# Designing a nanobody against a polymerase beta nucleotidyltransferase domain protein

The target was a polymerase beta nucleotidyltransferase domain-containing protein from Bacteroidota.

Target sequence: MILSTEHIKQVIVNFFTDKPVKKVWLFGSYARGEADENSDVDVLVDIDYTKPIGWEYFSWNDELSDRLKKKVDIVSAGWENKFVKPFIDKDKYIIYER

Starting nanobody, numbered sequentially along its chain: QVQLVESGGGLVQPGGSLRLSCAASGFTLSDYYASWVRQAPGEGFEWVSSIIGEGLTWDGDSAKGRFTTSRDDAKNTLYLQMSNLQPEDTGVYYCATQDMSSFSRSGTSWGQGTQVTVSS

A model of the two together, with the target as the first chain:
């Protein structure tokens, strides 16, 4: 199914409210309004590195994917693949900010 | 090929010290989120500490104040300096790396572990 942007935002906000994250952006086909039934939900997160960064955040992909019933790909801001970063920067918009 | 090899474990008395090493090959360790993780007998994995970027480190509750994580980029090696070891620190210690550029499908790379035993 194709998710609505509002549903994605609501799940993302609820998920990250208690996590050490400063901002979350949506990017990719959902951000461009070009998503189809096979599209992943692409999410960029800005981690608050002044807080403890534990192992648990590497389970966030699976947890969000379960909540959205869609495959979620999380990328950490500052660690974007250099060949992909320009496309992320062109597409992205904020869906959560602390 | 990508490998992580832990070493430096052993048997120590309570209050003792150990320095664990994790040699990485096939990739540049400083490009990854690198962690020490341990598993006590019959228990799940417990996060010990992590290092990222230019040397920012974080410690789990059990490691705070006793363990220091560092990285030698010239040797592509992660270190865990452990002090004031107690029997509760007994377990297998692993180094693990995760790709920060896309971690939904990127598997964690694990070493095979090094045994730390603290007993009198």
């Amino acid at each position: 199914m194709i998710l609505s942007t509002e549903h994605i935002k609501q799940v993302i906000v609820n998920f990250f409210t208690d996590k050490p994250v400063k901002k979350v952006w949506l990017f990719g086909s959902y951000a461009r309004g070009e998503a189809d039934e096979n599209s992943d939900v692409d999410v960029l997160v800005d981690i608050d590195y002044t807080k403890p960064i534990g192992w648990e955040y590497f389970s966030w992909n699976d947890e969000l994917s379960d909540r959205l019933k869609k495959k979620v790909d999380i990328v950490s801001a500052g660690w974007e693949n250099k060949f992909v970063k320009p496309f992320i920067d062109k597409d992205k918009y904020i869906i959560y900010e602390r | 090929q990508v490998q992580l090899v832990e070493s430096g474990g052993g048997l120590v008395q309570p209050g003792g010290s150990l320095r664990l090493s994790c040699a990485a090959s096939g990739f540049t360790l400083s490009d990854y989120y690198a962690s020490w993780v341990r598993q006590a007998p019959g228990e799940g994995f417990e996060w010990v500490s992590s290092i990222i970027g230019e040397g920012l480190t974080w410690d789990g509750d059990s490691a705070k104040g006793r363990f220091t994580t560092s990285r030698d980029d010239a040797k592509n090696t992660l270190y865990l300096q452990m002090s004031n070891l107690q029997p509760e620190d007994t377990g297998v210690y692993y180094c693990a790396t995760q790709d920060m550029s896309s971690f939904s499908r990127s598997g964690t790379s694990w070493g095979q572990g090094t045994q730390v035993t603290v007993s009198s």

All structures and binding effects here are a model's informed guesses, not measurements.

## CDR3 and neighboring CDR1

Round 1 made the swap F103→V in CDR3. The starting design had no reliable pose, so F103's contacts were unknown. Predicted affinity was higher, and the variant became the parent for subsequent swaps. V103 packed against target Y57, F58 and I74, and its backbone hydrogen-bonded to target N61 and I74. A compact side chain probably let the loop approach the target's strand.

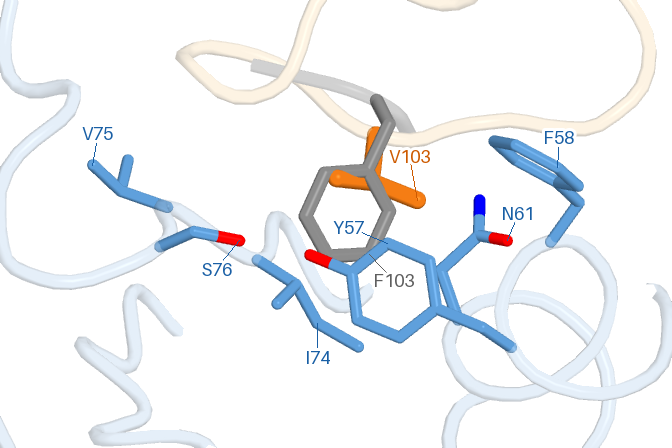
F103→V near target Y57, N61 and I74, with the old side chain gray, the new one orange and target residues blue. Dashes in these pictures mark polar contacts in a single prediction; the text follows the consensus of the predictions, so the two can differ.

Round 2 tried M100→F in CDR3, where methionine lay against target Y57, S76 and W79 and formed a backbone hydrogen bond with S76. The variant was a poorer predicted binder and was dropped. It could not be placed confidently; perhaps a rigid ring fitted less well than a flexible chain.

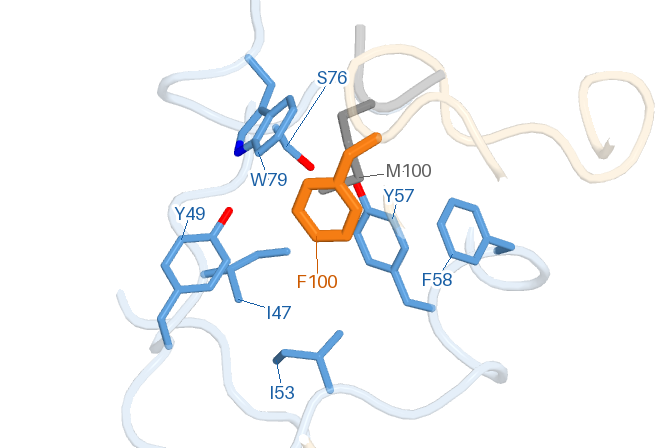
M100→F near target Y57, S76 and W79.

Round 3 tested D31→E in CDR1, at a residue that only grazed target W79. Predicted affinity was essentially unchanged, and the parent stayed. E31 made equally slight contact, as expected for a similar acid at the rim, though binder V103 lost its hydrogen bond to target N61.

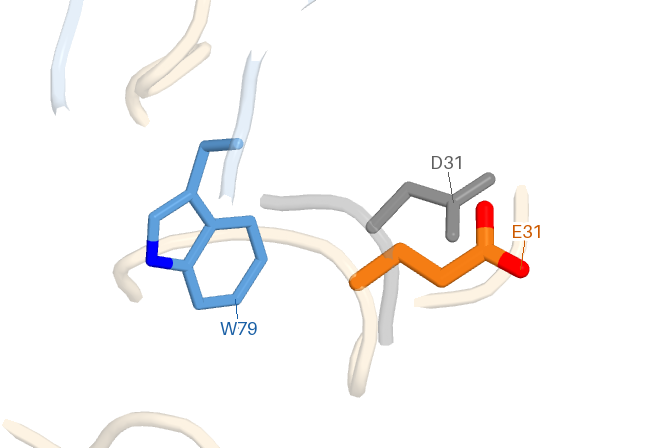
D31→E beside target W79.

Round 4 combined Y33→E, M100→Q and R105→P. Y33 had touched target F58, M100 had occupied its site by target W79, and R105 had contacted target S59 and hydrogen-bonded to the backbone of target F58. The set was predicted to destabilize the complex greatly and was discarded. No dependable pose emerged. Polar groups on greasy surfaces and proline's missing backbone NH were both plausible causes.

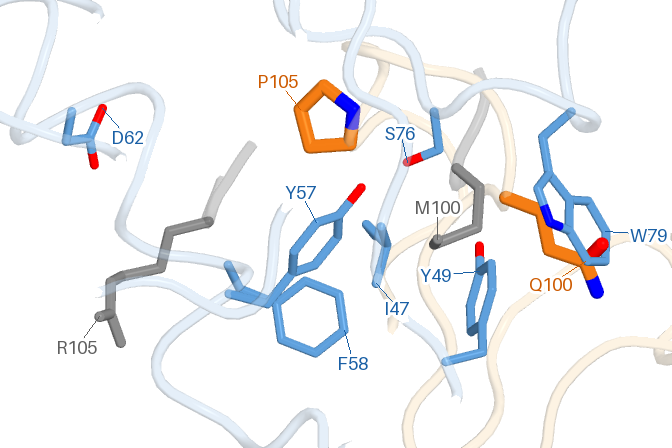
M100→Q and R105→P laid onto the parent's pose, near target Y57, F58, D62 and W79.

Round 5 brought three CDR3 swaps, Q98→L, V103→L and T108→V. Q98 had rested on target F58, V103 on target Y57, F58 and I74, and T108 had brushed target W55. Together they were expected neither to help nor to hurt, and were not kept. L98 added target Y57, V108 reached target F58, and binder R105 gained a salt bridge to target D62. L103, however, lost both aromatic partners, so gains and losses may have cancelled.

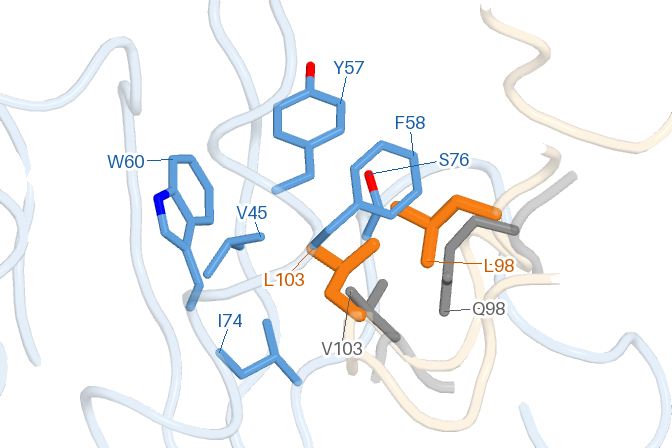
V103→L and Q98→L near target Y57, F58 and I74.

## CDR1, CDR2 and target residues 49–58

Round 6 paired Y33→F with S35→L in CDR1, where the old residues touched target F58 and W55, respectively. This gave a better predicted binder and a new parent. F33 covered target I53, G54, Y57 and F58, while L35 spanned target W55 and F58. Binder F45 also reached target W55, and binder S50 hydrogen-bonded to the backbone of target I53. The more hydrophobic pair probably suited this aromatic patch.

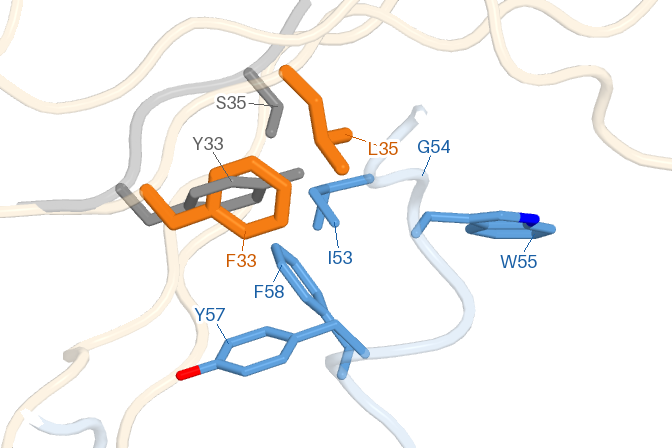
Y33→F and S35→L near target I53, W55, Y57 and F58.

Round 7 examined S50→Y in CDR2, replacing the serine bonded to target I53. Predicted affinity was far lower, so serine stayed. The model found no trustworthy pose, possibly because a large ring could not fit so near the target's backbone.

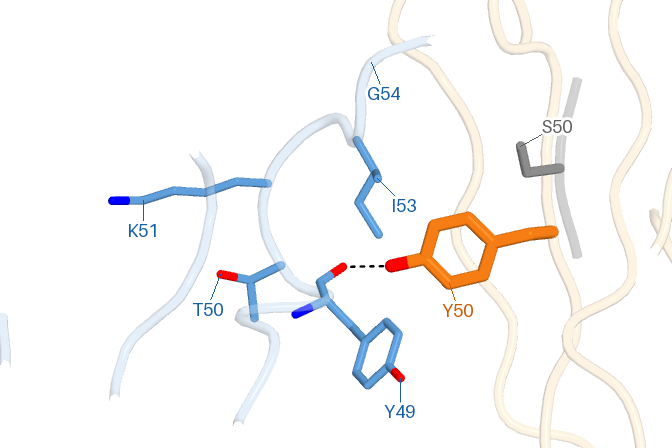
S50→Y near target K51, I53 and G54.

Round 8 made the reversion L35→S, removing the leucine that spanned target W55 and F58. The swap was expected to hurt, and leucine remained. S35 scarcely reached target F58, and binder F45 lost target W55. This isolated a contribution from position 35, most likely hydrophobic packing.

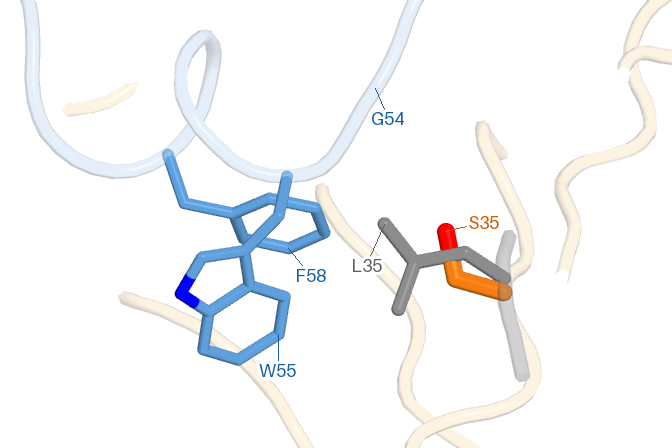
L35→S near target W55 and F58.

Round 9 introduced L35→G, W58→H and S102→Y. L35 had met target W55 and F58, and S102 had skimmed target I74. Binder W58, in CDR2, had lain along target Y49, K51, P52 and I53, hydrogen-bonding to the backbone of the first two. The result, a much poorer predicted binder, was set aside. It lacked a credible pose. Losing leucine probably contributed, given round 8, but the swaps could not be separated.

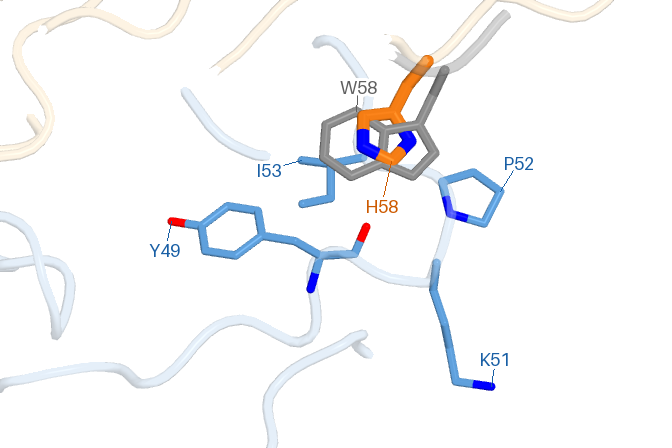
W58→H near target Y49, K51, P52 and I53.

Round 10 applied F33→Y, L35→V and W58→F to the binder. F33 had covered target I53, G54, Y57 and F58, L35 target W55 and F58, and W58 the target's Y49 loop. The combination was predicted to stabilize the complex and became the parent. Y33 hydrogen-bonded to the backbone of target G54, and V35 retained target F58. Binder F58 kept target Y49, K51 and P52 without tryptophan's hydrogen bonds, and binder S50 lost its bond too. With several contacts gone, the gain had no clear explanation.

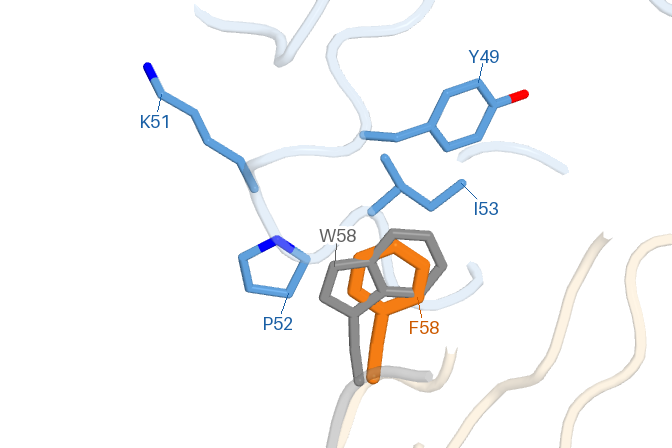
W58→F near target Y49, K51, P52 and I53.

## The loops around target Y57

Round 11 tried M100→F on this parent, whose methionine touched target Y57, S76 and W79, with two backbone hydrogen bonds to S76. Predicted affinity fell sharply, and the swap was rejected. F100 additionally reached target I47 and Y49, but one bond to S76 disappeared, and binder V103 stopped packing against target Y57 and N61. The ring may have won its extra contacts by displacing the loop.

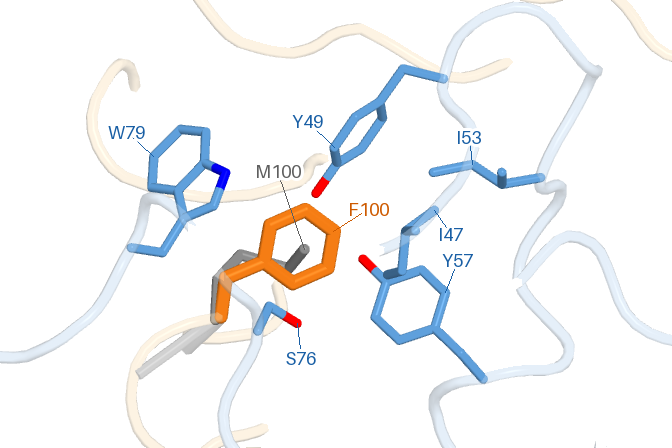
M100→F near target I47, Y49, Y57, S76 and W79.

Round 12 tested Q98→I, where glutamine lay against target Y57 and F58. This was expected to hurt badly, so Q98 was retained. I98 kept both partners, but binder Y33 lost its packing on target G54 and F58. Since leucine had been tolerated alongside other swaps in round 5, isoleucine's branching close to the backbone was a likelier problem than its hydrophobicity.

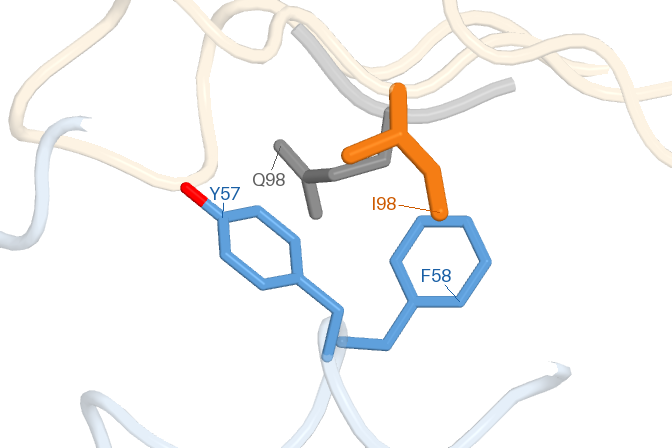
Q98→I beside target Y57 and F58.

Round 13 made Y33→L. The tyrosine had touched target I53, G54 and F58 and hydrogen-bonded to G54. Predicted affinity rose, and this became the parent. L33 packed against target I53, Y57 and F58, and binder S50 regained its bond to target I53, although binder F45 lost target W55. A snug nonpolar fit apparently mattered more than tyrosine's hydrogen bond.

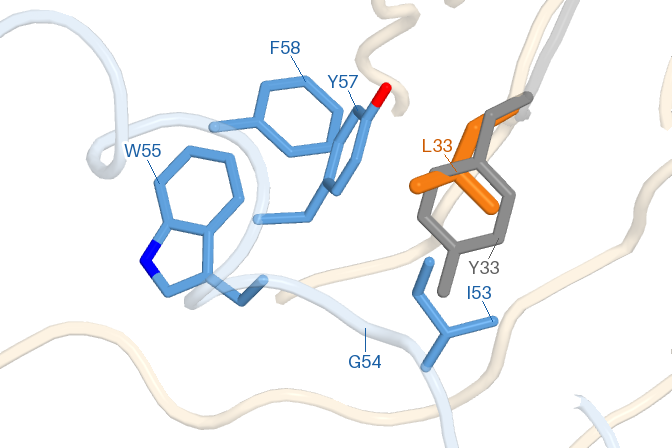
Y33→L near target I53, G54, Y57 and F58.

Round 14 placed M100→F in the L33 background, with methionine still against target Y57, S76 and W79. The swap was predicted to destabilize the complex strongly and was not adopted. F100 added target I47 but again lost a bond to target S76. Binder V103 lost target Y57 and its hydrogen bond to target N61, again suggesting a displaced loop.

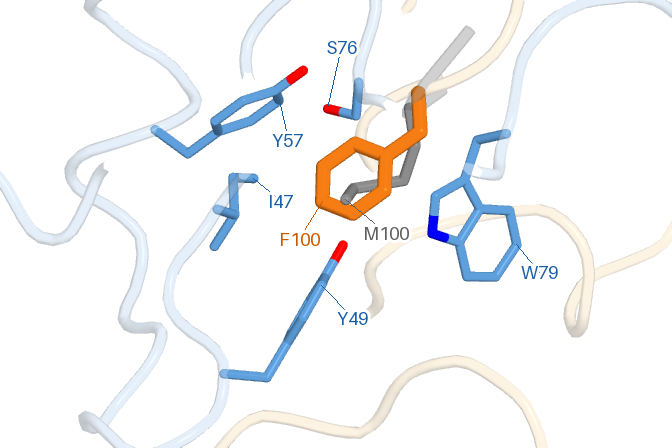
M100→F near target I47, Y57, S76 and W79.

## CDR2 and CDR3 across the interface

Round 15 combined binder swaps I52→V, F58→L and S101→A. I52 had touched target W79, binder F58 had covered target Y49, K51, P52 and I53, and S101 had made only glancing contacts. This was a far poorer predicted binder, and the parent stood. V52 added target Y49 and A101 changed little, but L58 kept only target I53. Binder V35 and W47 also lost target W55. Removing the broad ring was a plausible but unisolated cause.

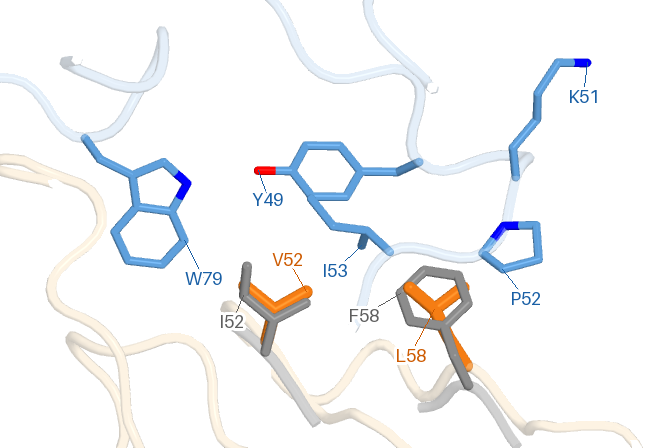
F58→L and I52→V near target Y49, P52, I53 and W79.

Round 16 grouped S50→G, T97→S and V103→L. S50 had bonded to target I53, T97 had grazed target F58, and V103 had packed against target Y57, N61 and I74. Predicted affinity was much lower, and the swaps were dropped. No convincing pose remained. L103 had been tolerated in round 5, so the lost serine hydroxyl or the different background may have mattered.

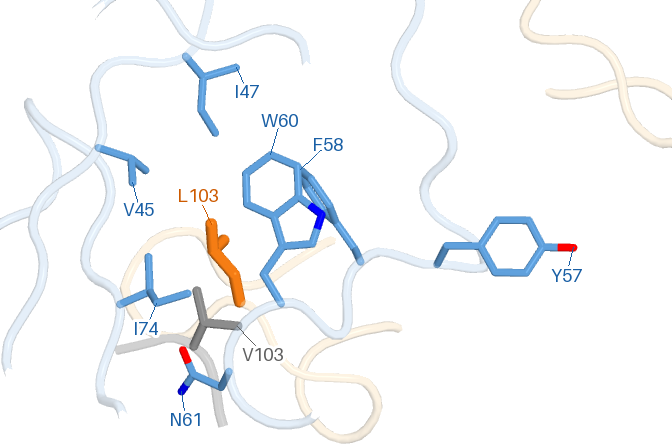
V103→L near target Y57, N61 and I74.

Round 17 tried V35→T, F58→T and T97→E in the binder. V35 had contacted target W55 and F58, binder F58 the target's Y49 loop, and T97 the fringe of target F58. The set was expected to hurt severely and was abandoned. The pose became uncertain, perhaps because polar groups replaced two hydrophobic contacts and a charge arrived beside an aromatic ring.

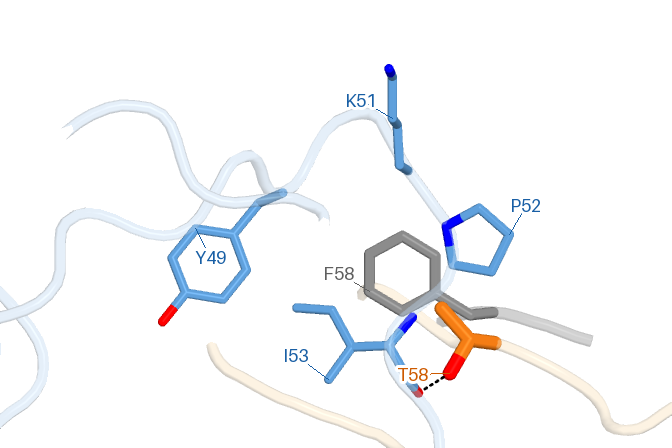
F58→T near target Y49, K51, P52 and I53.

## The complete interface

The best design came from round 13 and carried Y33→L, S35→V, W58→F and F103→V. It was a far better predicted binder than the start, with a moderately confident interface.

Final nanobody: QVQLVESGGGLVQPGGSLRLSCAASGFTLSDYLAVWVRQAPGEGFEWVSSIIGEGLTFDGDSAKGRFTTSRDDAKNTLYLQMSNLQPEDTGVYYCATQDMSSVSRSGTSWGQGTQVTVSS

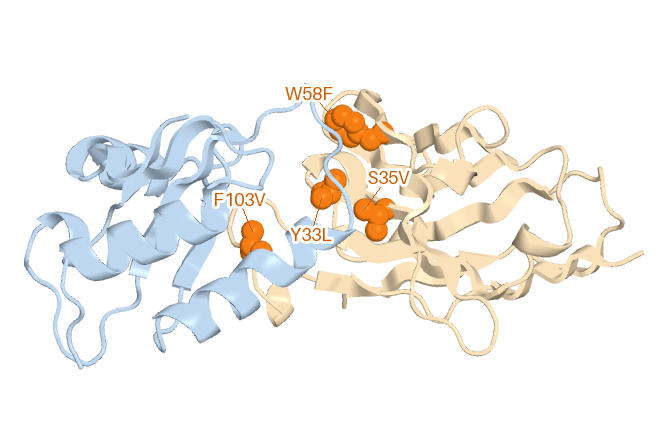
The final complex, with the target pale blue, the binder pale orange and side chains differing from the start as orange spheres.

The predictions favored hydrophobic cover for target W55, Y57 and F58. Binder L33 and V35 supplied medium-sized nonpolar side chains, supported by Q98 and by framework V37, W47 and W110. Along the target's Y49–I53 loop, the favored designs had a large aromatic residue at binder position 58 and a small hydrogen-bonding serine at 50. In CDR3, flexible M100 and compact V103 accompanied backbone bonds to target S76 and I74, while R105 paired with target D62.

The predictions argued against phenylalanine at binder positions 100 and 103, tyrosine at 50, isoleucine at 98 and serine at 35. Polar replacements at 33, 58 and 100 also fared badly, though only in combinations. Overall, they favored side chains that fitted without disturbing their neighbors over those that merely touched more of the target.